Student: What are the two sequences?

Tutor: The target is the bacterial transcriptional repressor KorC: MNNVIRTETLRPFSDGWTPPTGEEIKAVLSLVEERSGNKFTGVDASKYIGLPSETGRGKGSRTFRRWCKEGGIPYAAWALLCYKAGFGVIWESDEQRGEN

The starting minibinder is: MSEELSSEEKIERMYEAVDKFSPEVQREIILRSPYKSEESMREAFKKEMQSNLEMLMEAYGVPKLTPEEEERVLEEMARRAGLEELYRKYMKS

Structure prediction before any mutation:
Amino acid sequence: MNNVIRTETLRPFSDGWTPPTGEEIKAVLSLVEERSGNKFTGVDASKYIGLPSETGRGKGSRTFRRWCKEGGIPYAAWALLCYKAGFGVIWESDEQRGEN
Amino acid sequence: MSEELSSEEKIERMYEAVDKFSPEVQREIILRSPYKSEESMREAFKKEMQSNLEMLMEAYGVPKLTPEEEERVLEEMARRAGLEELYRKYMKS
């Protein structure tokens, strides 16, 4: 699963962060599903990150769907999804992440 | 088609959007990231704030803001995240 999500997408924003592709965003949703054992849809993701979840005919925020198609997710939204998927707090250095 | 929003309506909608996009997480990202220099921090702060502004405008259906409207919203975003000092230092200079 980690083979789909490049490590440069998991770096702190100020330290070499590369925005994920739309495919990587979809992969993170799949990881959330695997971790929880429950479906985690674009609606769920939109709710979790604080976007309008009921646009797009039950498929989640139109903006979120665009990111899944074209990329371009902002760092904070991506970091929240990564946290949900089990990658921890990606805005901290590896040293900070391991200590608390 | 939707009616055009007044300046006040655009600002109000943006303020509501800012509250929903976790100001606490915004604050943590800015304050806890490992910056190599003050210039790096200034660049990161400006890019992150602008990126979040544009995302919220799109997600909540707010049409393009004037520079004055953008400044008001960015300042409020910073205020709600507890980043007023950085806003003054990096974005109002």
């Amino acid at each position: 699963m980690n083979n789909v999500i490049r490590t440069e997408t998991l770096r702190p924003f100020s330290d070499g962060w590369t925005p994920p592709t739309g495919e990587e965003i979809k992969a993170v949703l799949s990881l959330v599903e695997e971790r929880s054992g429950n479906k985690f849809t674009g609606v769920d993701a939109s709710k979790y990150i604080g976007l309008p979840s009921e646009t797009g005919r039950g498929k989640g925020s139109r903006t979120f769907r665009r990111w899944c198609k074209e990329g371009g997710i902002p760092y904070a939204a991506w970091a929240l999804l990564c946290y949900k998927a089990g990658f921890g707090v990606i805005w901290e250095s590896d040293e900070q992440r391991g200590e608390n | 088609m939707s009616e055009e929003l007044s300046s006040e309506e655009k600002i109000e909608r943006m303020y509501e959007a800012v509250d929903k996009f976790s100001p606490e997480v915004q604050r943590e990202i800015i304050l806890r990231s490992p910056y190599k220099s003050e210039e790096s921090m200034r660049e990161a702060f400006k890019k992150e704030m602008q990126s979040n502004l544009e995302m919220l405008m799109e997600a909540y259906g707010v049409p393009k803001l004037t520079p004055e409207e953008e400044e008001r919203v960015l300042e409020e975003m910073a205020r709600r995240a507890g980043l007023e000092e950085l806003y003054r230092k990096y974005m109002k200079s």

Student: Where do they meet?

Tutor: Binder F21, V25 and I29 cover a hydrophobic patch of target Y75, A76, A77, L80 and W91. Binder P34, Y35 and A44 meet the target's P12–S14 loop. Along the binder's third helix, M55 touches target W67 and P74, E58 pairs with target R66, and Y60 lies against target G50 and P52. All structures and binding effects here come from computer models, not measurements.

Student: The first round is F21Y. That binder loop residue rests on target A76 and A77. What does a hydroxyl do?

Tutor: Predicted affinity rises, making this the baseline, the design that subsequent changes build on. The tyrosine only grazes its surroundings, while binder I29 and S33 gain contact with target F13. A small shift in seating may be responsible.

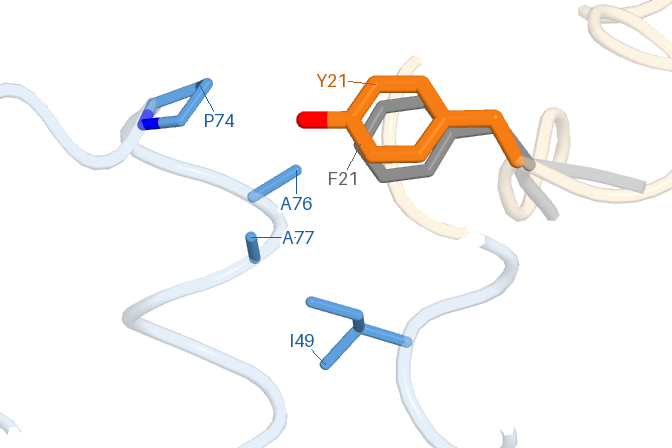
F21Y near target I49, P74, A76 and A77, with the old side chain gray, the new one orange and target residues blue. Throughout, dashed lines are the polar contacts of just the one model drawn; only those that persist from model to model count as bonds in the text.

Student: What about Y60N? The tyrosine touches target P52 and hydrogen-bonds to the backbone of target G50.

Tutor: Predicted affinity falls sharply, and no reliable binding arrangement emerges. Asparagine probably cannot replace the broad ring against the proline.

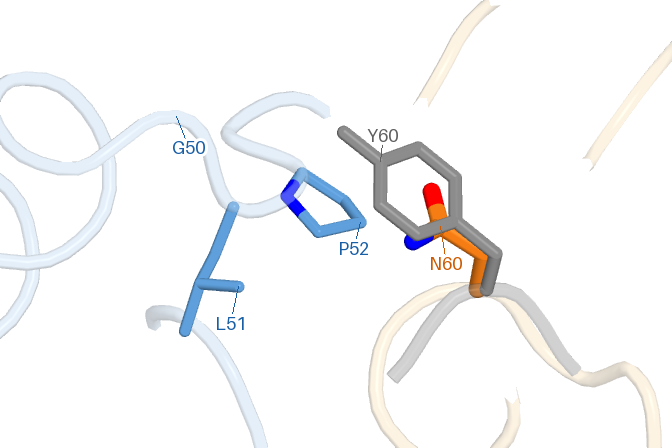
Y60N near target G50, L51 and P52.

Student: Next door is A59V, where the alanine just brushes target L51, P52 and T63.

Tutor: There is a steep fall in predicted affinity, with the complex left uncertain. The space may be too tight for a branched side chain.

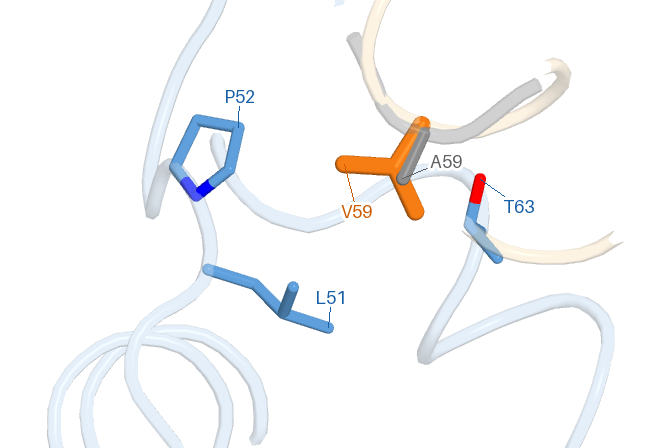
A59V near target L51, P52 and T63.

Student: And S22A/R32E? The serine skims target I49 and L80, and the arginine lies on target W91.

Tutor: The pair lowers predicted affinity greatly and yields no dependable structure. Glutamate might be repelled by target E92, though either change could be responsible.

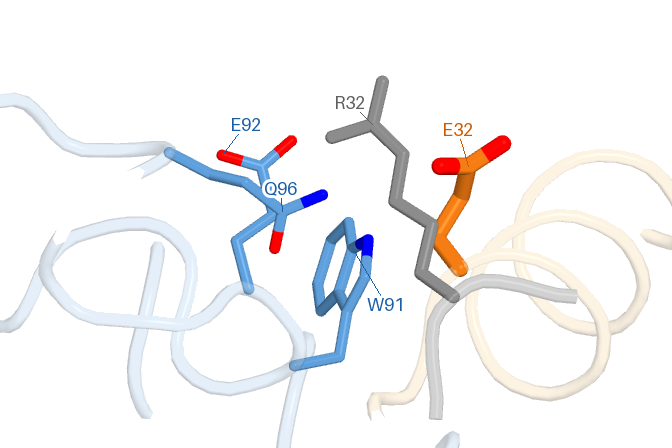
R32E near target W91, E92 and Q96.

Student: E28R/E48K reverses two charges, at glutamates touching target W91 and F13 respectively.

Tutor: Predicted affinity falls a long way, and the binder's placement becomes doubtful. Added positive charge may suit these aromatic surroundings poorly, but the two effects can't be separated.

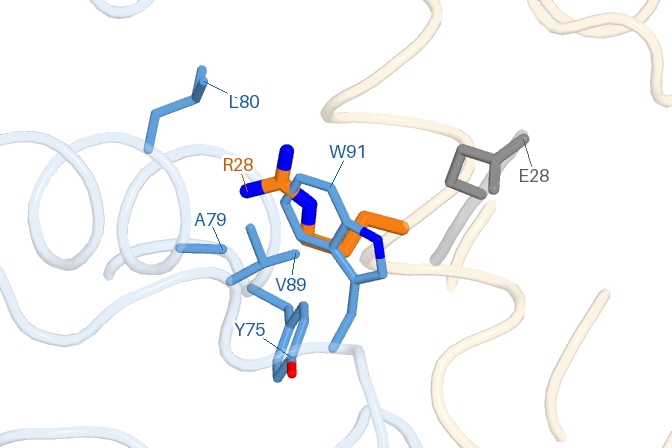
E28R, laid onto the earlier design's pose, near target Y75, A79, L80, V89 and W91.

Student: How does E58S/A59R fare? It replaces the salt-bridge partner of target R66 and the alanine near target P52.

Tutor: Again predicted affinity falls heavily, without a trustworthy complex. Losing the charge pair, crowding position 59, or both could explain it.

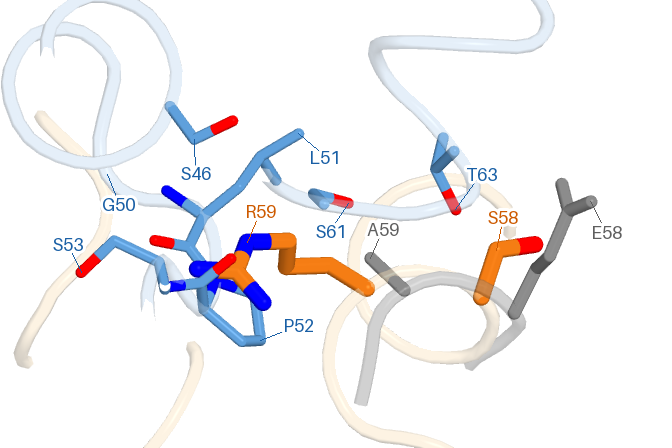
E58S/A59R, laid onto the earlier design's pose, near target S46, G50, L51, P52, S53, S61 and T63.

Student: Now E48L alone, at the third-helix glutamate against target F13?

Tutor: Predicted affinity rises, and the leucine joins the baseline. It still touches target F13, presumably a better match for that nonpolar ring than a carboxylate. Binder K47 reaches the ring too as I29 and S33 leave it, and binder Y21 gains a hydrogen bond to the backbone of target A77.

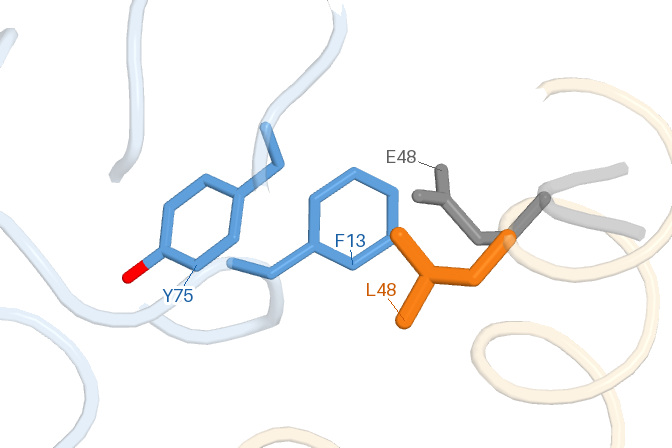
E48L near target F13 and Y75.

Student: Y60F removes the hydroxyl that bonds to target G50, while keeping the ring on target P52.

Tutor: Predicted affinity holds about level, so the tyrosine stays. Phenylalanine lies against target L51 and P52 without the hydrogen bond. Taken with the asparagine round, this suggests the ring matters more than the hydroxyl.

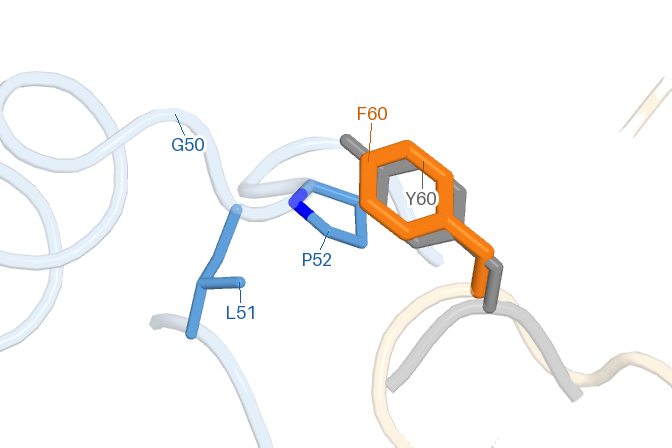
Y60F near target G50, L51 and P52.

Student: What of I29M, in the second helix, nestled against target Y75, A76 and W91?

Tutor: Predicted affinity falls. Methionine reaches the same residues, but binder E28 loses touch with target W91. The stiffer, branched isoleucine may fit this patch more snugly.

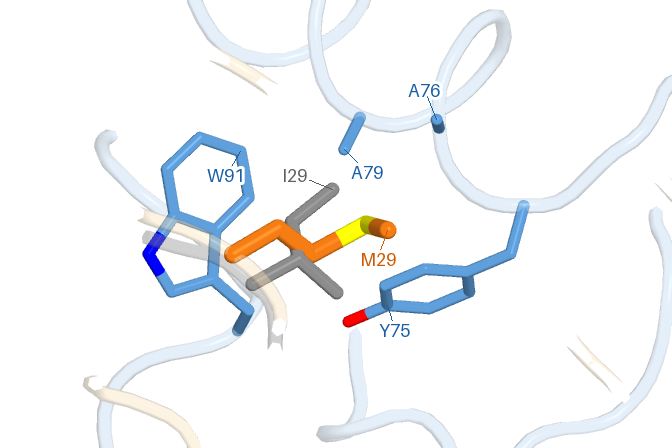
I29M near target Y75, A76, A79 and W91.

Student: Then comes Y35F/E58G. The tyrosine touches target S14, and the glutamate meets target T63 and R66.

Tutor: Together they bring a fall in predicted affinity. Phenylalanine keeps the contact with target S14, but the salt bridge goes, and binder K47 and L48 leave target F13. Glycine, which also tends to loosen helices, is the likelier cause, though it isn't isolated.

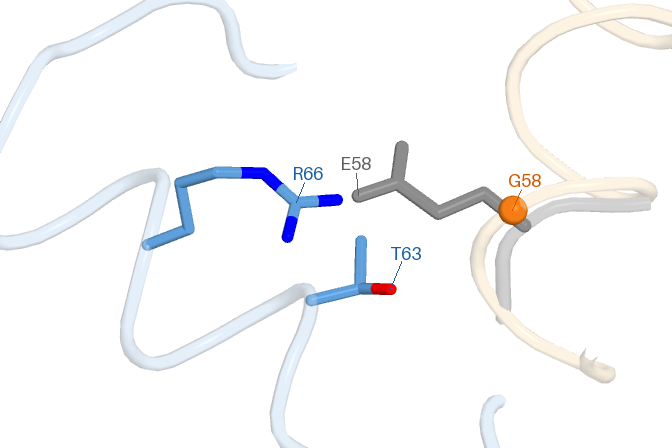
E58G near target T63 and R66.

Student: K64E changes a loop lysine with no lasting hold on the target.

Tutor: Predicted affinity is essentially unchanged, and the baseline stands. Glutamate finds no steady partner either, so charge seems unimportant here.

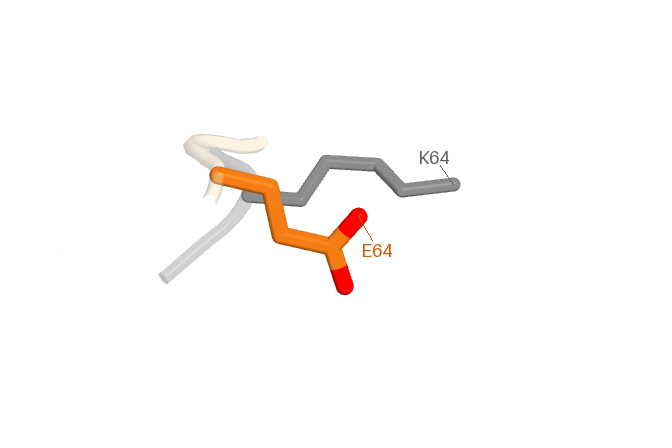
K64E, with no target residue close enough to be drawn.

Student: And R32Q? In this baseline the arginine forms a salt bridge with target E92, and its backbone hydrogen-bonds to target Q96.

Tutor: That lowers predicted affinity. Glutamine makes only glancing contact, with both bonds gone. Positive charge appears useful here, consistent with the round containing R32E.

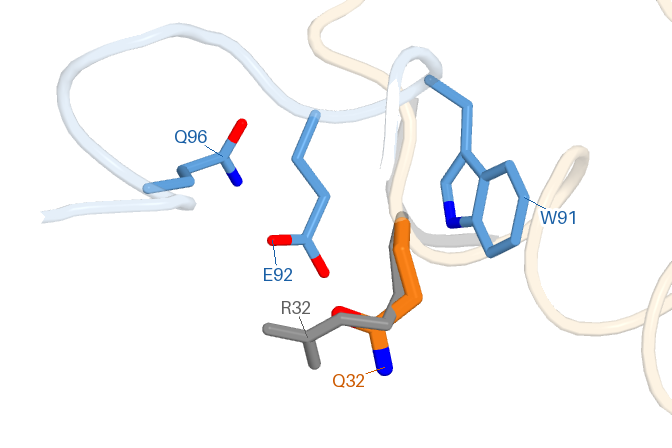
R32Q near target W91, E92 and Q96.

Student: What happens with Y21F/S33Q? The tyrosine bonds to the backbone of target A77, and the serine hardly reaches target W91.

Tutor: Predicted affinity rises, and both enter the baseline. The restored phenylalanine rests on target I49 and A76. Glutamine hydrogen-bonds to the backbone of target F13 and S14 and to the latter's side chain, while lying against target F13 and W91. Its reach is a plausible explanation, but this round can't divide the credit.

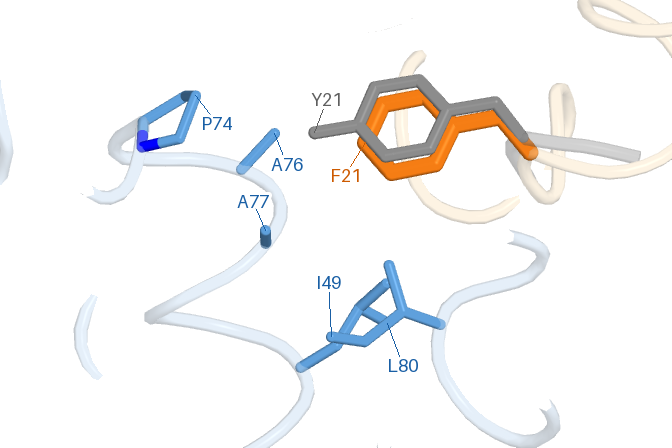
Y21F near target I49, P74, A76, A77 and L80.

Student: Q26F alters a second-helix glutamine on the fringe of target A76 and L80.

Tutor: It gives a rise in predicted affinity and is carried forward. The new ring only skims target A76, while binder F21 shifts from target I49 to L80. The contacts don't clearly explain the gain.

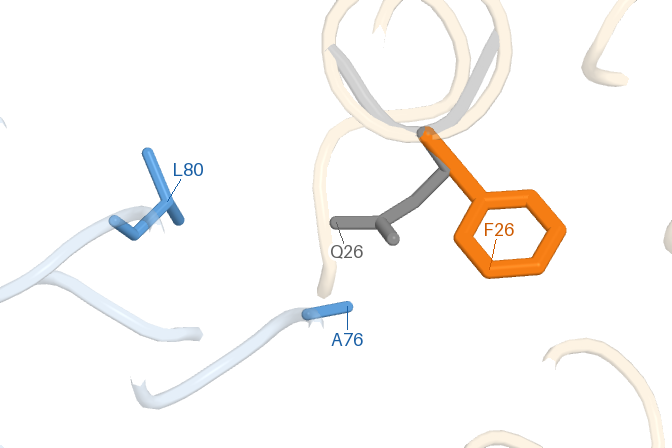
Q26F near target A76 and L80.

Student: How about E58R, at the glutamate touching target T63 and paired with target R66?

Tutor: Predicted affinity falls steeply. Arginine still reaches both, but places a positive charge beside another. Repulsion replacing attraction is the likely reason, and every variant lacking this glutamate has lost ground.

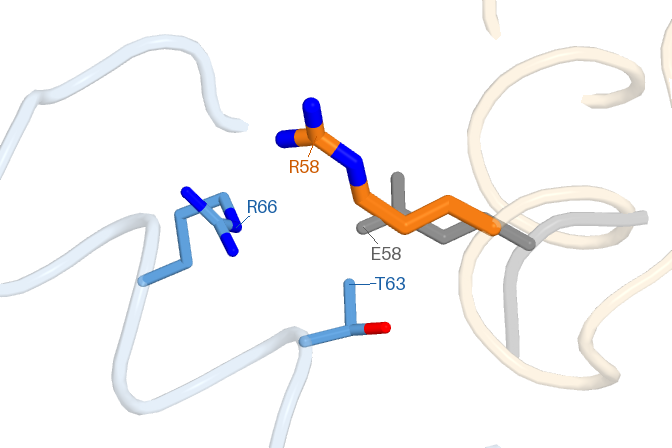
E58R near target T63 and R66.

Student: K20L replaces a first-helix lysine resting on target G50.

Tutor: Predicted affinity falls here. Leucine scarcely touches that glycine, perhaps because it lacks lysine's reach.

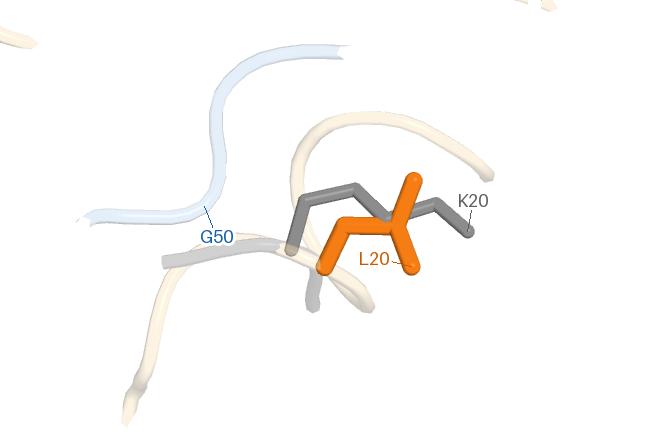
K20L near target G50.

Student: And A59R/Y60H? The alanine grazes target L51, P52 and T63, and the tyrosine engages target G50, L51 and P52.

Tutor: The fall in predicted affinity is large. Arginine takes over the bond to target G50 and touches target P52, but histidine makes no steady contact, and binder K20 and M55 lose contacts nearby. Bulk at 59 and a smaller, polar ring at 60 may both contribute.

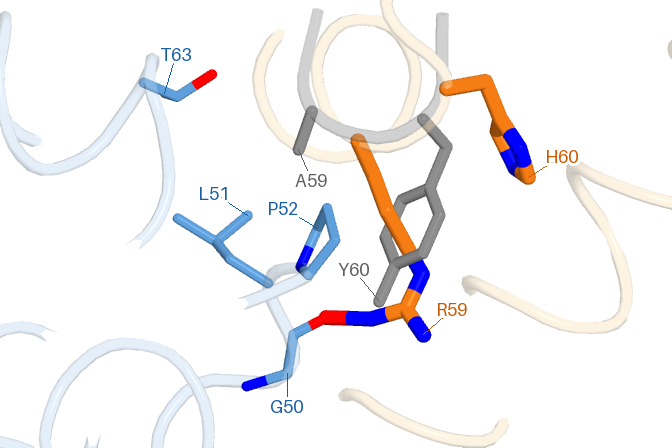
A59R/Y60H near target G50, L51, P52 and T63.

Student: What about Q33S, at the glutamine that bonds to target F13 and S14 and touches target W91?

Tutor: With serine back, predicted affinity falls. It bonds to the backbone of target W91 but no longer holds target F13 or S14. This isolates position 33 and supports glutamine's part in the earlier paired gain.

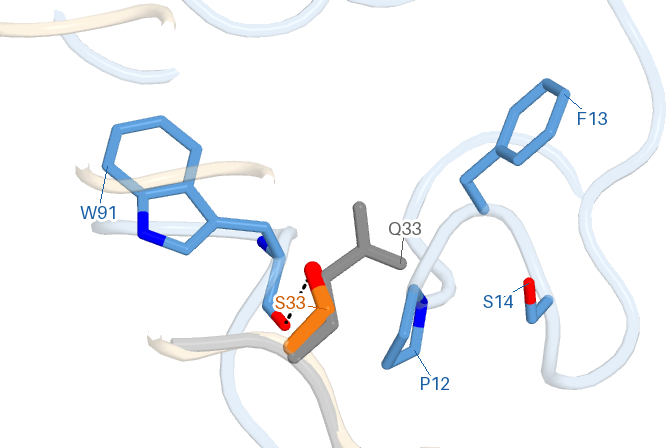
Q33S near target P12, F13, S14 and W91.

Student: Which design comes out best?

Tutor: The baseline carrying Q26F/S33Q/E48L, with position 21 back at phenylalanine. Its predicted affinity is far above the start's, and its interface is modelled with confidence: MSEELSSEEKIERMYEAVDKFSPEVFREIILRQPYKSEESMREAFKKLMQSNLEMLMEAYGVPKLTPEEEERVLEEMARRAGLEELYRKYMKS

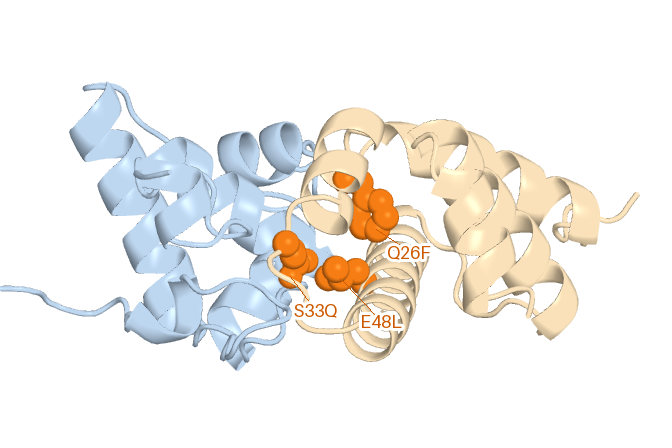
The final complex, with the target pale blue, the binder pale orange and side chains that differ from the start as orange spheres.

Student: So what does this target want from a binder?

Tutor: The predictions favor nonpolar cover for target Y75, A76, L80 and W91, supplied by an aromatic at binder 21, V25 and I29, with F26 at the edge. Around target F13 and S14, they favor leucine at binder 48 and glutamine at 33. Beside target L51 and P52, they favor a small residue at binder 59, tyrosine or phenylalanine at 60, and lysine over leucine at 20. Two charge pairs complete the interface: binder R32 with target E92, and binder E58 with target R66. The predictions argue against removing or reversing those charges, enlarging 59, swapping I29 for methionine, or putting a small polar side chain at 60.